The target is the ATP-dependent Clp protease adapter protein ClpS from the PVC group: MAVVATEQQIAQDPAQTKLRPAKLWHVILLDDDDHTYDYVIEMLMELFAHSMETAFKMAQEVDNDGRVIVDTTTLERAELKRDQIHAYGRDWRLERSKGSMSARIEPTP

The starting antibody Fv, numbered sequentially along each chain: VH: QVQLVQSGAEVKKPGASVKVSCKAFGYTFTHYSIHWVRQAPGQGLEWVGWINRGSGAANYAQKFQGRVTMTRDTSISTAYMELSRLRSDDTAVYYCARLGLGLSGFGIWGQGTMVTVSS VL: DIQMTQSPSSVSASVGDRVTIACRASESVSSFLNWYQQRPGKAPQLLIYAADNLESGVPSRFSGSGSGTDFTLTINSLQPEDFATYYCQQLNNPPYTFGGGTKLEIK

Here is the predicted structure of the unmutated complex.
């Protein structure tokens, strides 16, 4: 029945309107006791270009809830960001810190 | 006594490059990021960019992108800023500064390096 | 980029006076606003961080207030060493921009 109204914004080829948008993925930071707020804030600002305010709120959320969504993006970019979190290193502020924080990626609902 | 000691004044011609050094004393160099700030004569402070303490990755203010390179040598606790294709309006004092704990601000500054660009 | 506007650009005052310097951000910087003092020929020195926290070793006559876009530095009972230029700086989002400065001169 209806013409695909969004075609004026998207594709010139009507067949393209049958494709579903690529599923986005969450990058999820997981809590631990081996990293300080300062570490989390610095990492989120560097890796995700978050403002200090946003990074601080995310650090509070991971501390309180055990996890926080730090980005939502394409699968390949989410994988890259997870790997960057895993490579960021130990928190020098804590002797007990031995390595990076953990992250996961999950598809959006 | 935590301090940052910078290299001496430089006089350059337009089109040349300059590399300013900033040596850290009294603390573990890789524990803090180094930022660079400049000040033209009689003018205010201008943030140039920074180099991450751990990864060594740099981030620059857009107006300097493509002309500035920030590096470091962790074996001698020294950060560097190189500015290329110099123009007369790059004449300024260049400071390095250490970002404090809790991202509290620039609590430790180098003494500044005057870079003069003139024909 | 977040623009930081200071006012006034200069102020004349006497020893013992109270001086207030304003800083306005073009968008919210939450409380991530620092104040610096710069004496002629010297590097800046941190006075206040995160809007209202006094840096160690800074005299208590200095205080800061504000959040969001509007911030104030107050100097109570000016001393001879306080005649300098003052800068605000936002640290919320890079580039970490400074205000244009406020020159405090002896009357």
């Amino acid at each position: 029945m209806a013409v695909v109204a969004t075609e004026q914004q998207i594709a010139q080829d009507p067949a393209q309107t049958k494709l579903r948008p690529a599923k986005l993925w969450h990058v999820i930071l997981l809590d631990d006791d081996d990293h300080t707020y300062d570490y989390v804030i610095e990492m989120l600002m560097e890796l995700f270009a978050h403002s200090m305010e946003t990074a601080f709120k995310m650090a509070q959320e991971v501390d309180n809830d055990g996890r926080v969504i730090v980005d939502t993006t394409t699968l390949e970019r989410a994988e890259l960001k997870r790997d960057q979190i895993h490579a960021y290193g130990r928190d020098w502020r804590l002797e007990r810190s031995k390595g990076s924080m953990s992250a996961r990626i999950e598809p959006t609902p | 006594q935590v301090q940052l000691v910078q290299s001496g004044a430089e006089v350059k011609k337009p089109g040349a490059s300059v590399k300013v050094s900033c040596k850290a004393f009294g603390y573990t160099f890789t524990h803090y990021s180094i930022h660079w700030v400049r000040q033209a004569p009689g003018q205010g402070l201008e943030w140039v960019g920074w180099i991450n303490r751990g990864s060594g990755a740099a981030n620059y203010a857009q107006k300097f992108q493509g002309r500035v390179t920030m590096t470091r040598d962790t074996s001698i606790s020294t950060a560097y800023m190189e500015l290329s294709r110099l123009r007369s309006d790059d004449t300024a004092v260049y400071y390095c500064a250490r970002l404090g704990l809790g991202l509290s601000g620039f609590g430790i500054w180098g003494q500044g390096t005057m870079v003069t660009v003139s024909s | 980029d977040i623009q930081m506007t200071q006012s006034p650009s200069s102020v004349s005052a006497s020893v013992g006076d109270r001086v207030t310097i304003a800083c306005r951000a073009s968008e919210s910087v939450s409380s991530f606003l620092n104040w610096y003092q710069q004496r002629p020929g010297k590097a800046p020195q941190l006075l206040i961080y995160a809007a209202d926290n006094l840096e160690s070793g800074v005299p208590s006559r200095f205080s800061g207030s504000g959040s969001g876009t509007d911030f104030t530095l107050t100097i109570n009972s000016l001393q001879p060493e306080d005649f300098a230029t003052y800068y605000c700086q936002q640290l919320n989002n890079p580039p970490y921009t400074f205000g244009g400065g406020t020159k405090l001169e002896i009357k």

All structures and outcomes here are computed predictions, untested by experiment.

The first step changes heavy-chain Gly54 to Tyr in CDR-H2 and Gly107 to Leu in CDR-H3. Neither glycine has a steady target contact. The variant ranks far higher. Tyr54 lies against target Glu46 and Tyr88 and hydrogen-bonds to the Ala87 backbone, while Leu107 finds no partner. Filling space at 54 may explain the gain, though neither substitution is isolated. Both enter the parent sequence, the best design so far.

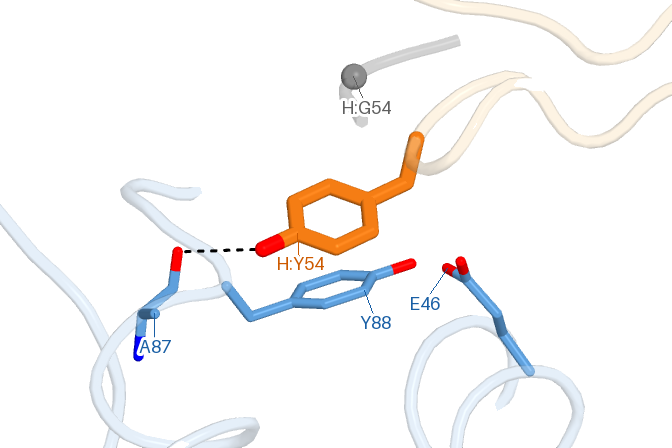
Heavy-chain Gly54 to Tyr, with the old residue gray, the new orange, and target Glu46, Ala87 and Tyr88 blue. Here and below, any dashes link polar atoms that lie close in one sampled model; the discussion ignores those that don't recur across predictions.

Next come heavy-chain Asn52 to Ile and Leu101 to Ile. Asn52 touches target Glu46; Leu101 has no steady contact. Predicted binding is much worse. Ile52 still meets Glu46 and Ile101 reaches target Asp38, Trp92 and Arg93, but heavy-chain Tyr54 and Ser55 lose hold of Glu46, which may outweigh the additions.

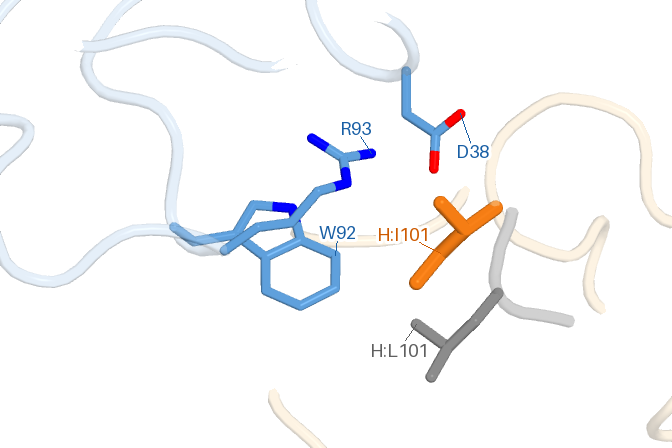
Heavy-chain Leu101 to Ile in the new pose, with target Asp38, Trp92 and Arg93.

Heavy-chain Tyr54 to Gly is paired with light-chain Ser30 to Asp. The tyrosine contacts target Glu46, Ala87 and Tyr88, and the serine Glu53. The pair comes out far behind in the prediction. No reliable pose emerges, but losing the ring and placing an acid beside Glu53 are both plausible costs.

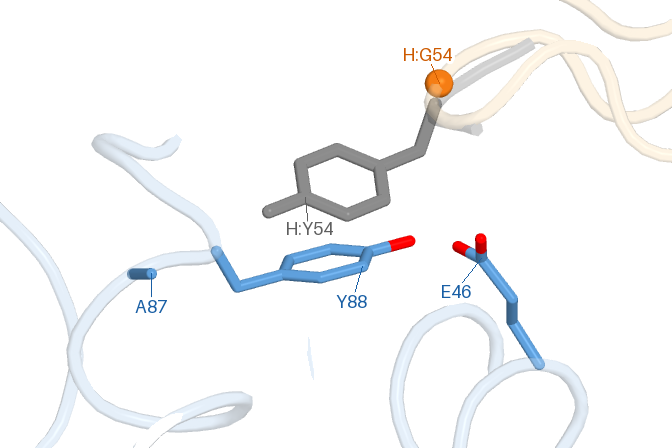
Heavy-chain Tyr54 to Gly on the earlier pose, with target Glu46, Ala87 and Tyr88.

The next step takes heavy-chain Gly102 to Val and light-chain Leu91 to Phe. The old residues only graze target Asp38 and Met52, respectively. The modelled interface improves, and both substitutions are kept. Val102 rests against target Asp38 and Ile41, with a backbone hydrogen bond to Asp38, while Phe91 and heavy-chain Leu103 close on Met52. The larger side chains probably cover this hydrophobic patch more fully.

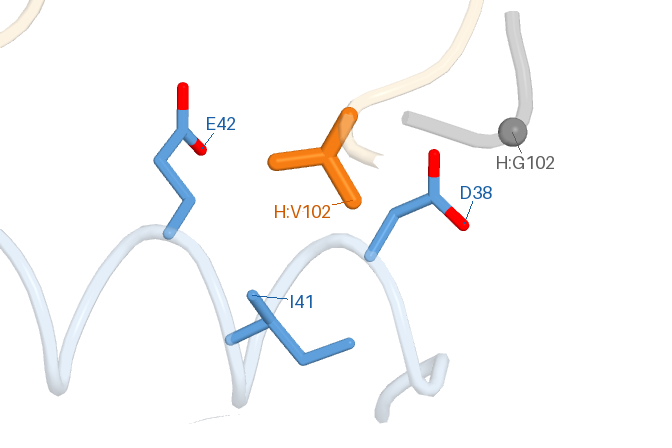
Heavy-chain Gly102 to Val in the new pose, with target Asp38, Ile41 and Glu42.

Heavy-chain Val102 to Asp and Leu103 to Val follow. Val102 holds target Asp38 and Ile41, while Leu103 touches Met52 and Phe56. This variant ranks far lower. Asp102 hardly reaches Asp38, and Val103 meets target Ile41, Glu42 and Met52 but not Phe56. Repulsion between the aspartates and a shorter reach at 103 may both contribute.

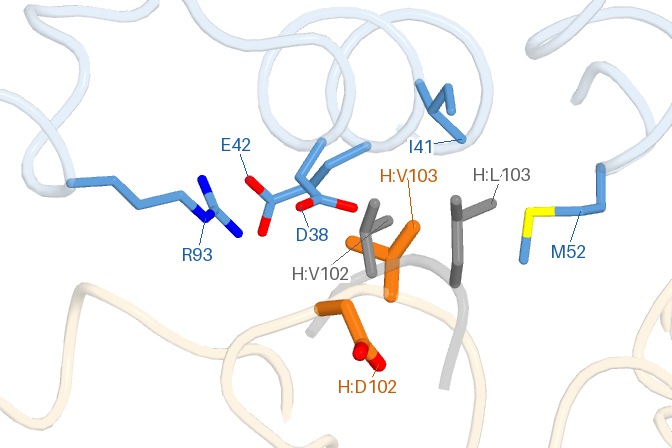
Heavy-chain Val102 to Asp and Leu103 to Val in the new pose, with target Asp38, Ile41, Glu42, Met52 and Arg93.

Light-chain Phe32 to Leu replaces a CDR-L1 ring spanning target Met52, Glu53 and Phe56. Alone, it is predicted to weaken binding greatly. Leucine keeps the first two contacts but misses Phe56, suggesting that the meeting of the two aromatic side chains matters.

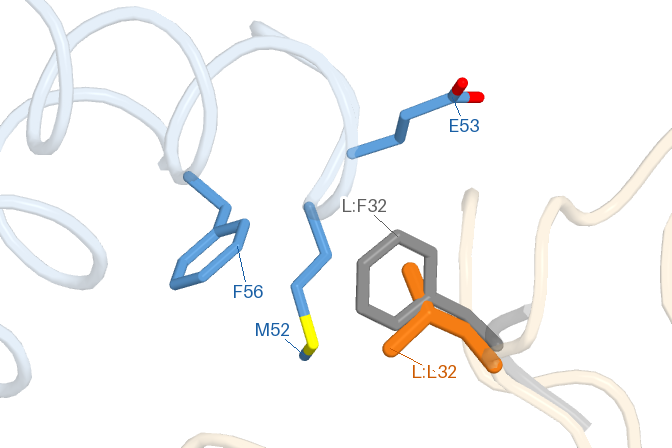
Light-chain Phe32 to Leu, with target Met52, Glu53 and Phe56.

Heavy-chain Leu101 to Tyr and light-chain Tyr96 to Ile alter residues that merely brush target Asp38 and Met45, respectively. The modelled interface deteriorates. Tyr101 stays marginal, Ile96 has no steady contact, and heavy-chain His31 gains a backbone hydrogen bond to target Trp92. These contacts do not readily explain the decline.

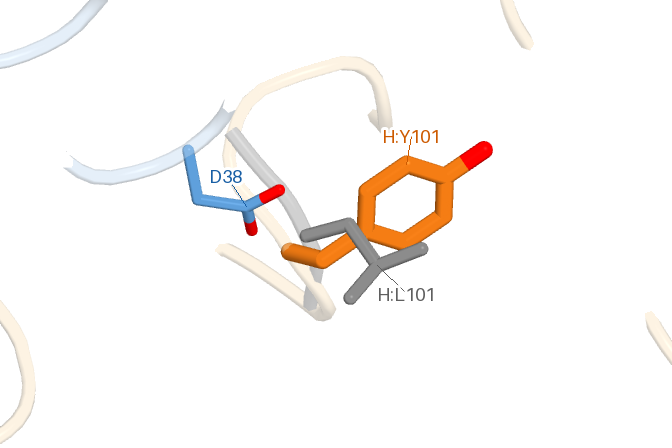
Heavy-chain Leu101 to Tyr, with target Asp38.

In CDR-H1, heavy-chain His31 to Asp changes a residue lying against target Trp92. The result ranks lower than the parent sequence. Asp31 still touches Trp92, but heavy-chain Ser55 loses its hydrogen bond to target Glu46. A carboxylate is probably a poorer partner than histidine for the electron-rich indole.

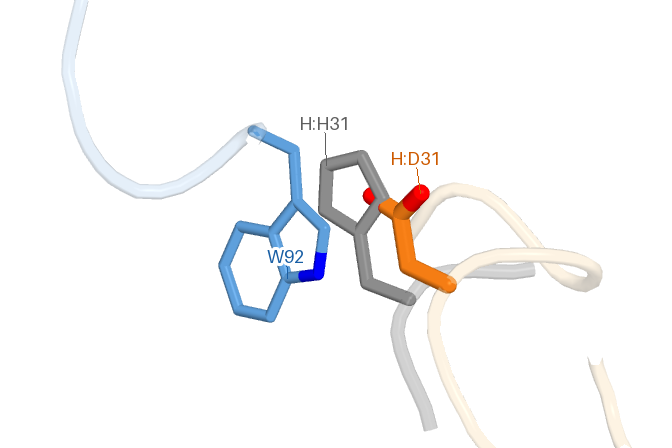
Heavy-chain His31 to Asp, with target Trp92.

Heavy-chain Asn52 to Phe removes an amide that touches and hydrogen-bonds to target Glu46. The variant is predicted to bind better and becomes the parent sequence. Phe52 lies against Glu46 without that bond, while heavy-chain Ser55 gains a backbone hydrogen bond to the glutamate. The flat ring may seat the loop more favorably.

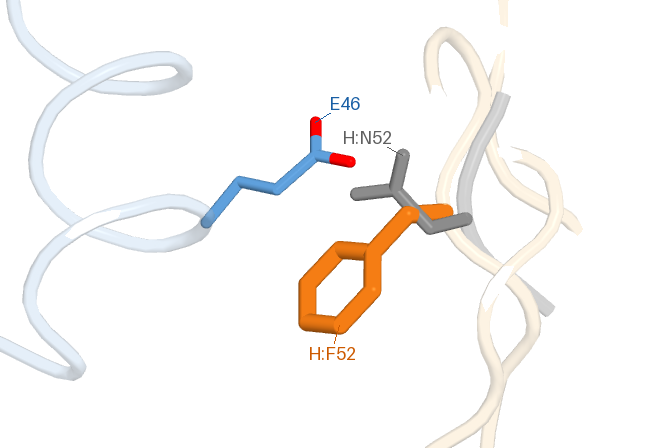
Heavy-chain Asn52 to Phe, with target Glu46.

The following step combines heavy-chain Tyr54 to Val with light-chain Pro94 to Ala. Tyr54 contacts target Glu46, Ala87 and Tyr88; Pro94 has no steady partner. The pair comes out ahead in the prediction and is carried forward. Val54 retains only Tyr88, Ala94 remains unengaged, and heavy-chain His31 gains a backbone hydrogen bond to target Trp92. The loops may settle better, but the contacts leave the cause unclear.

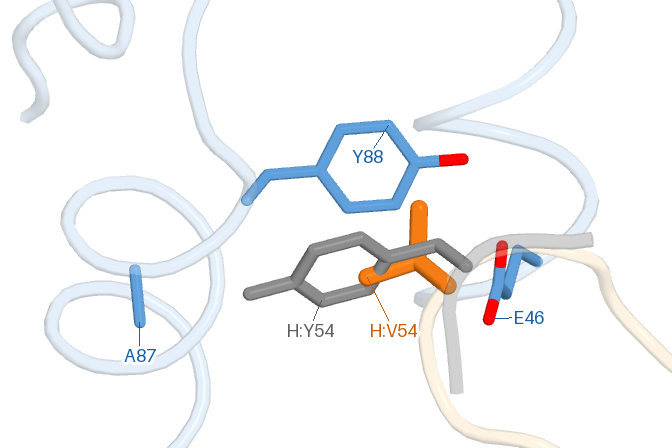
Heavy-chain Tyr54 to Val, with target Glu46, Ala87 and Tyr88.

Heavy-chain Val54 to Gly and light-chain Phe91 to Leu shrink the residues facing target Tyr88 and Met52, respectively. Together they are predicted to weaken binding. Gly54 only skims target Glu46 and Leu91 scarcely reaches Met52, while heavy-chain Val102 loses its bond to target Asp38 and its contact with Glu42. Reduced bulk at either site could loosen the fit.

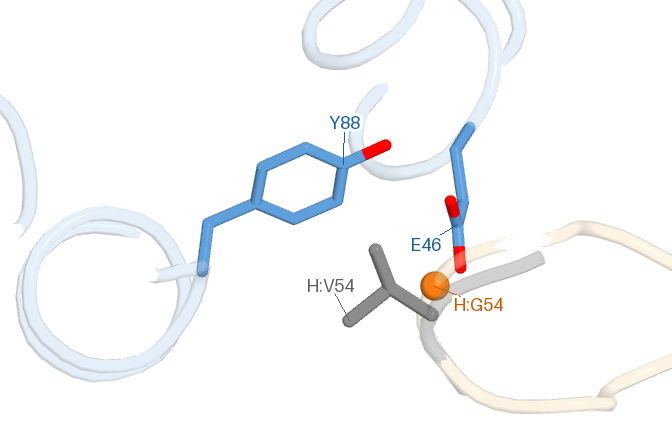
Heavy-chain Val54 to Gly, with target Glu46 and Tyr88.

Next are heavy-chain Arg53 to Val and light-chain Asn92 to Phe. Arg53 forms a salt bridge with target Glu42, though close to target Arg93; Asn92 hydrogen-bonds to the target backbone at Met52 and Glu53. The modelled interface deteriorates sharply. Val53 has no steady contact, and heavy-chain interactions with target Glu46, Tyr88 and Trp92 thin out. Phe92 touches Glu53 but keeps only the backbone-to-backbone bond with Met52. Lost polar pairing on either chain is a likely cause.

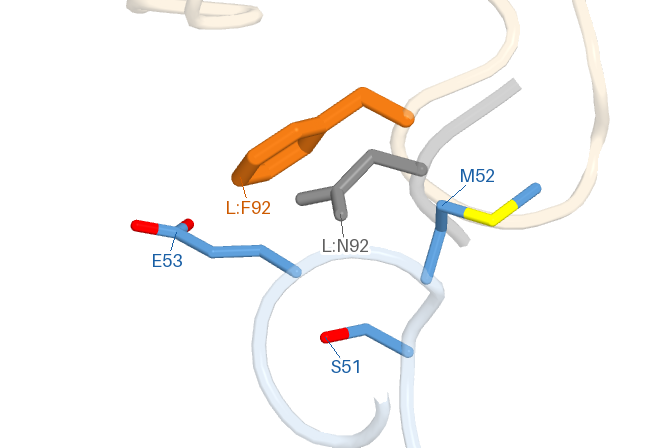
Light-chain Asn92 to Phe, with target Ser51, Met52 and Glu53.

Heavy-chain Phe52 to Arg exchanges the ring beside target Glu46 for a positive charge. It ranks far lower. Arg52 touches Glu46 without forming a salt bridge, so the flexible chain apparently gives up the ring's fit for little electrostatic return.

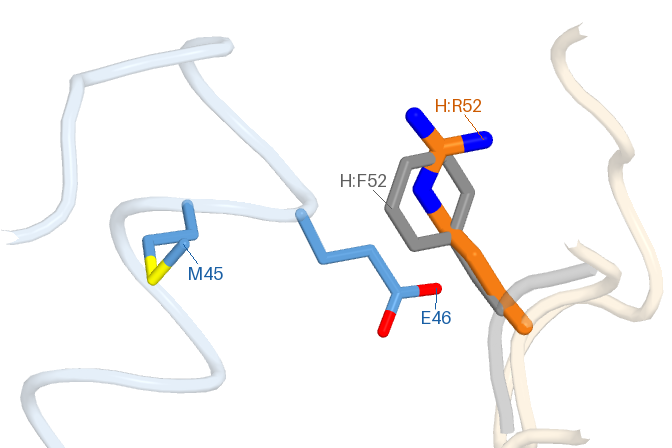
Heavy-chain Phe52 to Arg, with target Met45 and Glu46.

Heavy-chain Arg53 to Asn and light-chain Asn92 to Asp revisit the partners of target Glu42 and the Met52–Glu53 backbone. The variant is predicted to bind much worse. The pose shifts: Asn53 has no steady contact, Asp92 instead pairs with target Lys57, and heavy-chain contacts to target Tyr88 and Trp92 are lost. The new salt bridge seems a poor exchange for the original network.

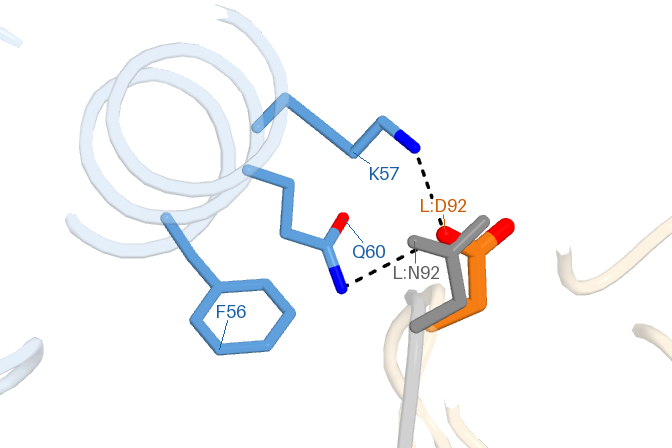
Light-chain Asn92 to Asp in the new pose, with target Phe56, Lys57 and Gln60.

Another step joins heavy-chain His31 to Phe with Phe52 to Lys. His31 touches and hydrogen-bonds to target Trp92, and Phe52 rests on Glu46. The combination falls far behind in the prediction. Both replacements keep their neighbors, but the bond to Trp92 disappears, as does that from heavy-chain Val102 to target Asp38. Lysine may share arginine's drawback at 52, although Phe31 could also contribute.

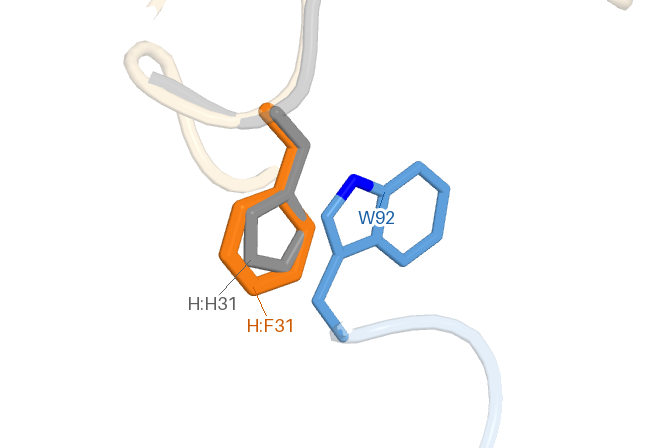
Heavy-chain His31 to Phe, with target Trp92.

Heavy-chain Arg53 to Trp and light-chain Phe91 to Trp replace the salt-bridge partner of target Glu42 and a ring against target Met52. The variant ranks lower. Trp53 hydrogen-bonds to Glu42 and touches target Trp92, Trp91 stays on Met52, and heavy-chain Leu103 loses target Ile41. A neutral bond may not replace the charge pair, or the larger rings may crowd the site.

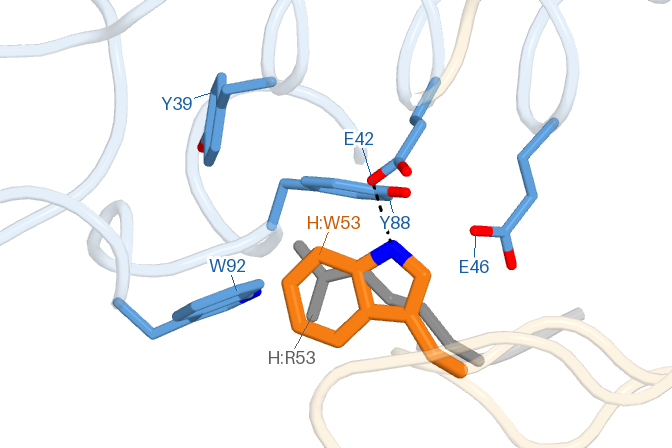
Heavy-chain Arg53 to Trp, with target Tyr39, Glu42, Glu46, Tyr88 and Trp92.

The best design carries heavy-chain Phe52, Val54, Val102 and Leu107 with light-chain Phe91 and Ala94. It ranks far above the start, with a confidently modelled interface: VH: QVQLVQSGAEVKKPGASVKVSCKAFGYTFTHYSIHWVRQAPGQGLEWVGWIFRVSGAANYAQKFQGRVTMTRDTSISTAYMELSRLRSDDTAVYYCARLGLVLSGFLIWGQGTMVTVSS VL: DIQMTQSPSSVSASVGDRVTIACRASESVSSFLNWYQQRPGKAPQLLIYAADNLESGVPSRFSGSGSGTDFTLTINSLQPEDFATYYCQQFNNAPYTFGGGTKLEIK

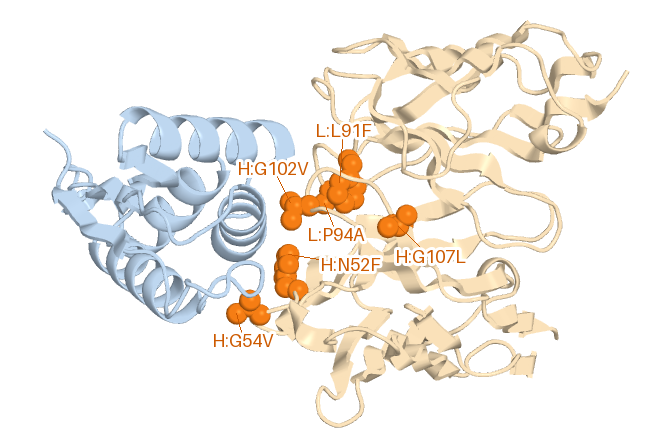
The final complex, with the target pale blue, the binder pale orange and the substituted side chains as orange spheres.

The predictions favor hydrophobic cover over target Ile41, Met52 and Phe56, supplied by aromatic light-chain Phe32 and Phe91 and aliphatic heavy-chain Val102 and Leu103. Along the target's acidic helix, they favor heavy-chain Arg53 pairing with Glu42, but a neutral ring at heavy-chain 52 and hydrogen bonds from Ser55 at Glu46. Heavy-chain Val54 offers compact contact with target Tyr88, heavy-chain His31 and Tyr32 set rings against target Trp92, and the amide of light-chain Asn92 holds the target backbone at Met52 and Glu53.

Single substitutions argue against leucine at light-chain 32, aspartate at heavy-chain 31 and arginine at heavy-chain 52. Paired substitutions argue, less directly, against glycine at heavy-chain 54, replacing heavy-chain Arg53, and acids at heavy-chain 102 or light-chain 30 and 92.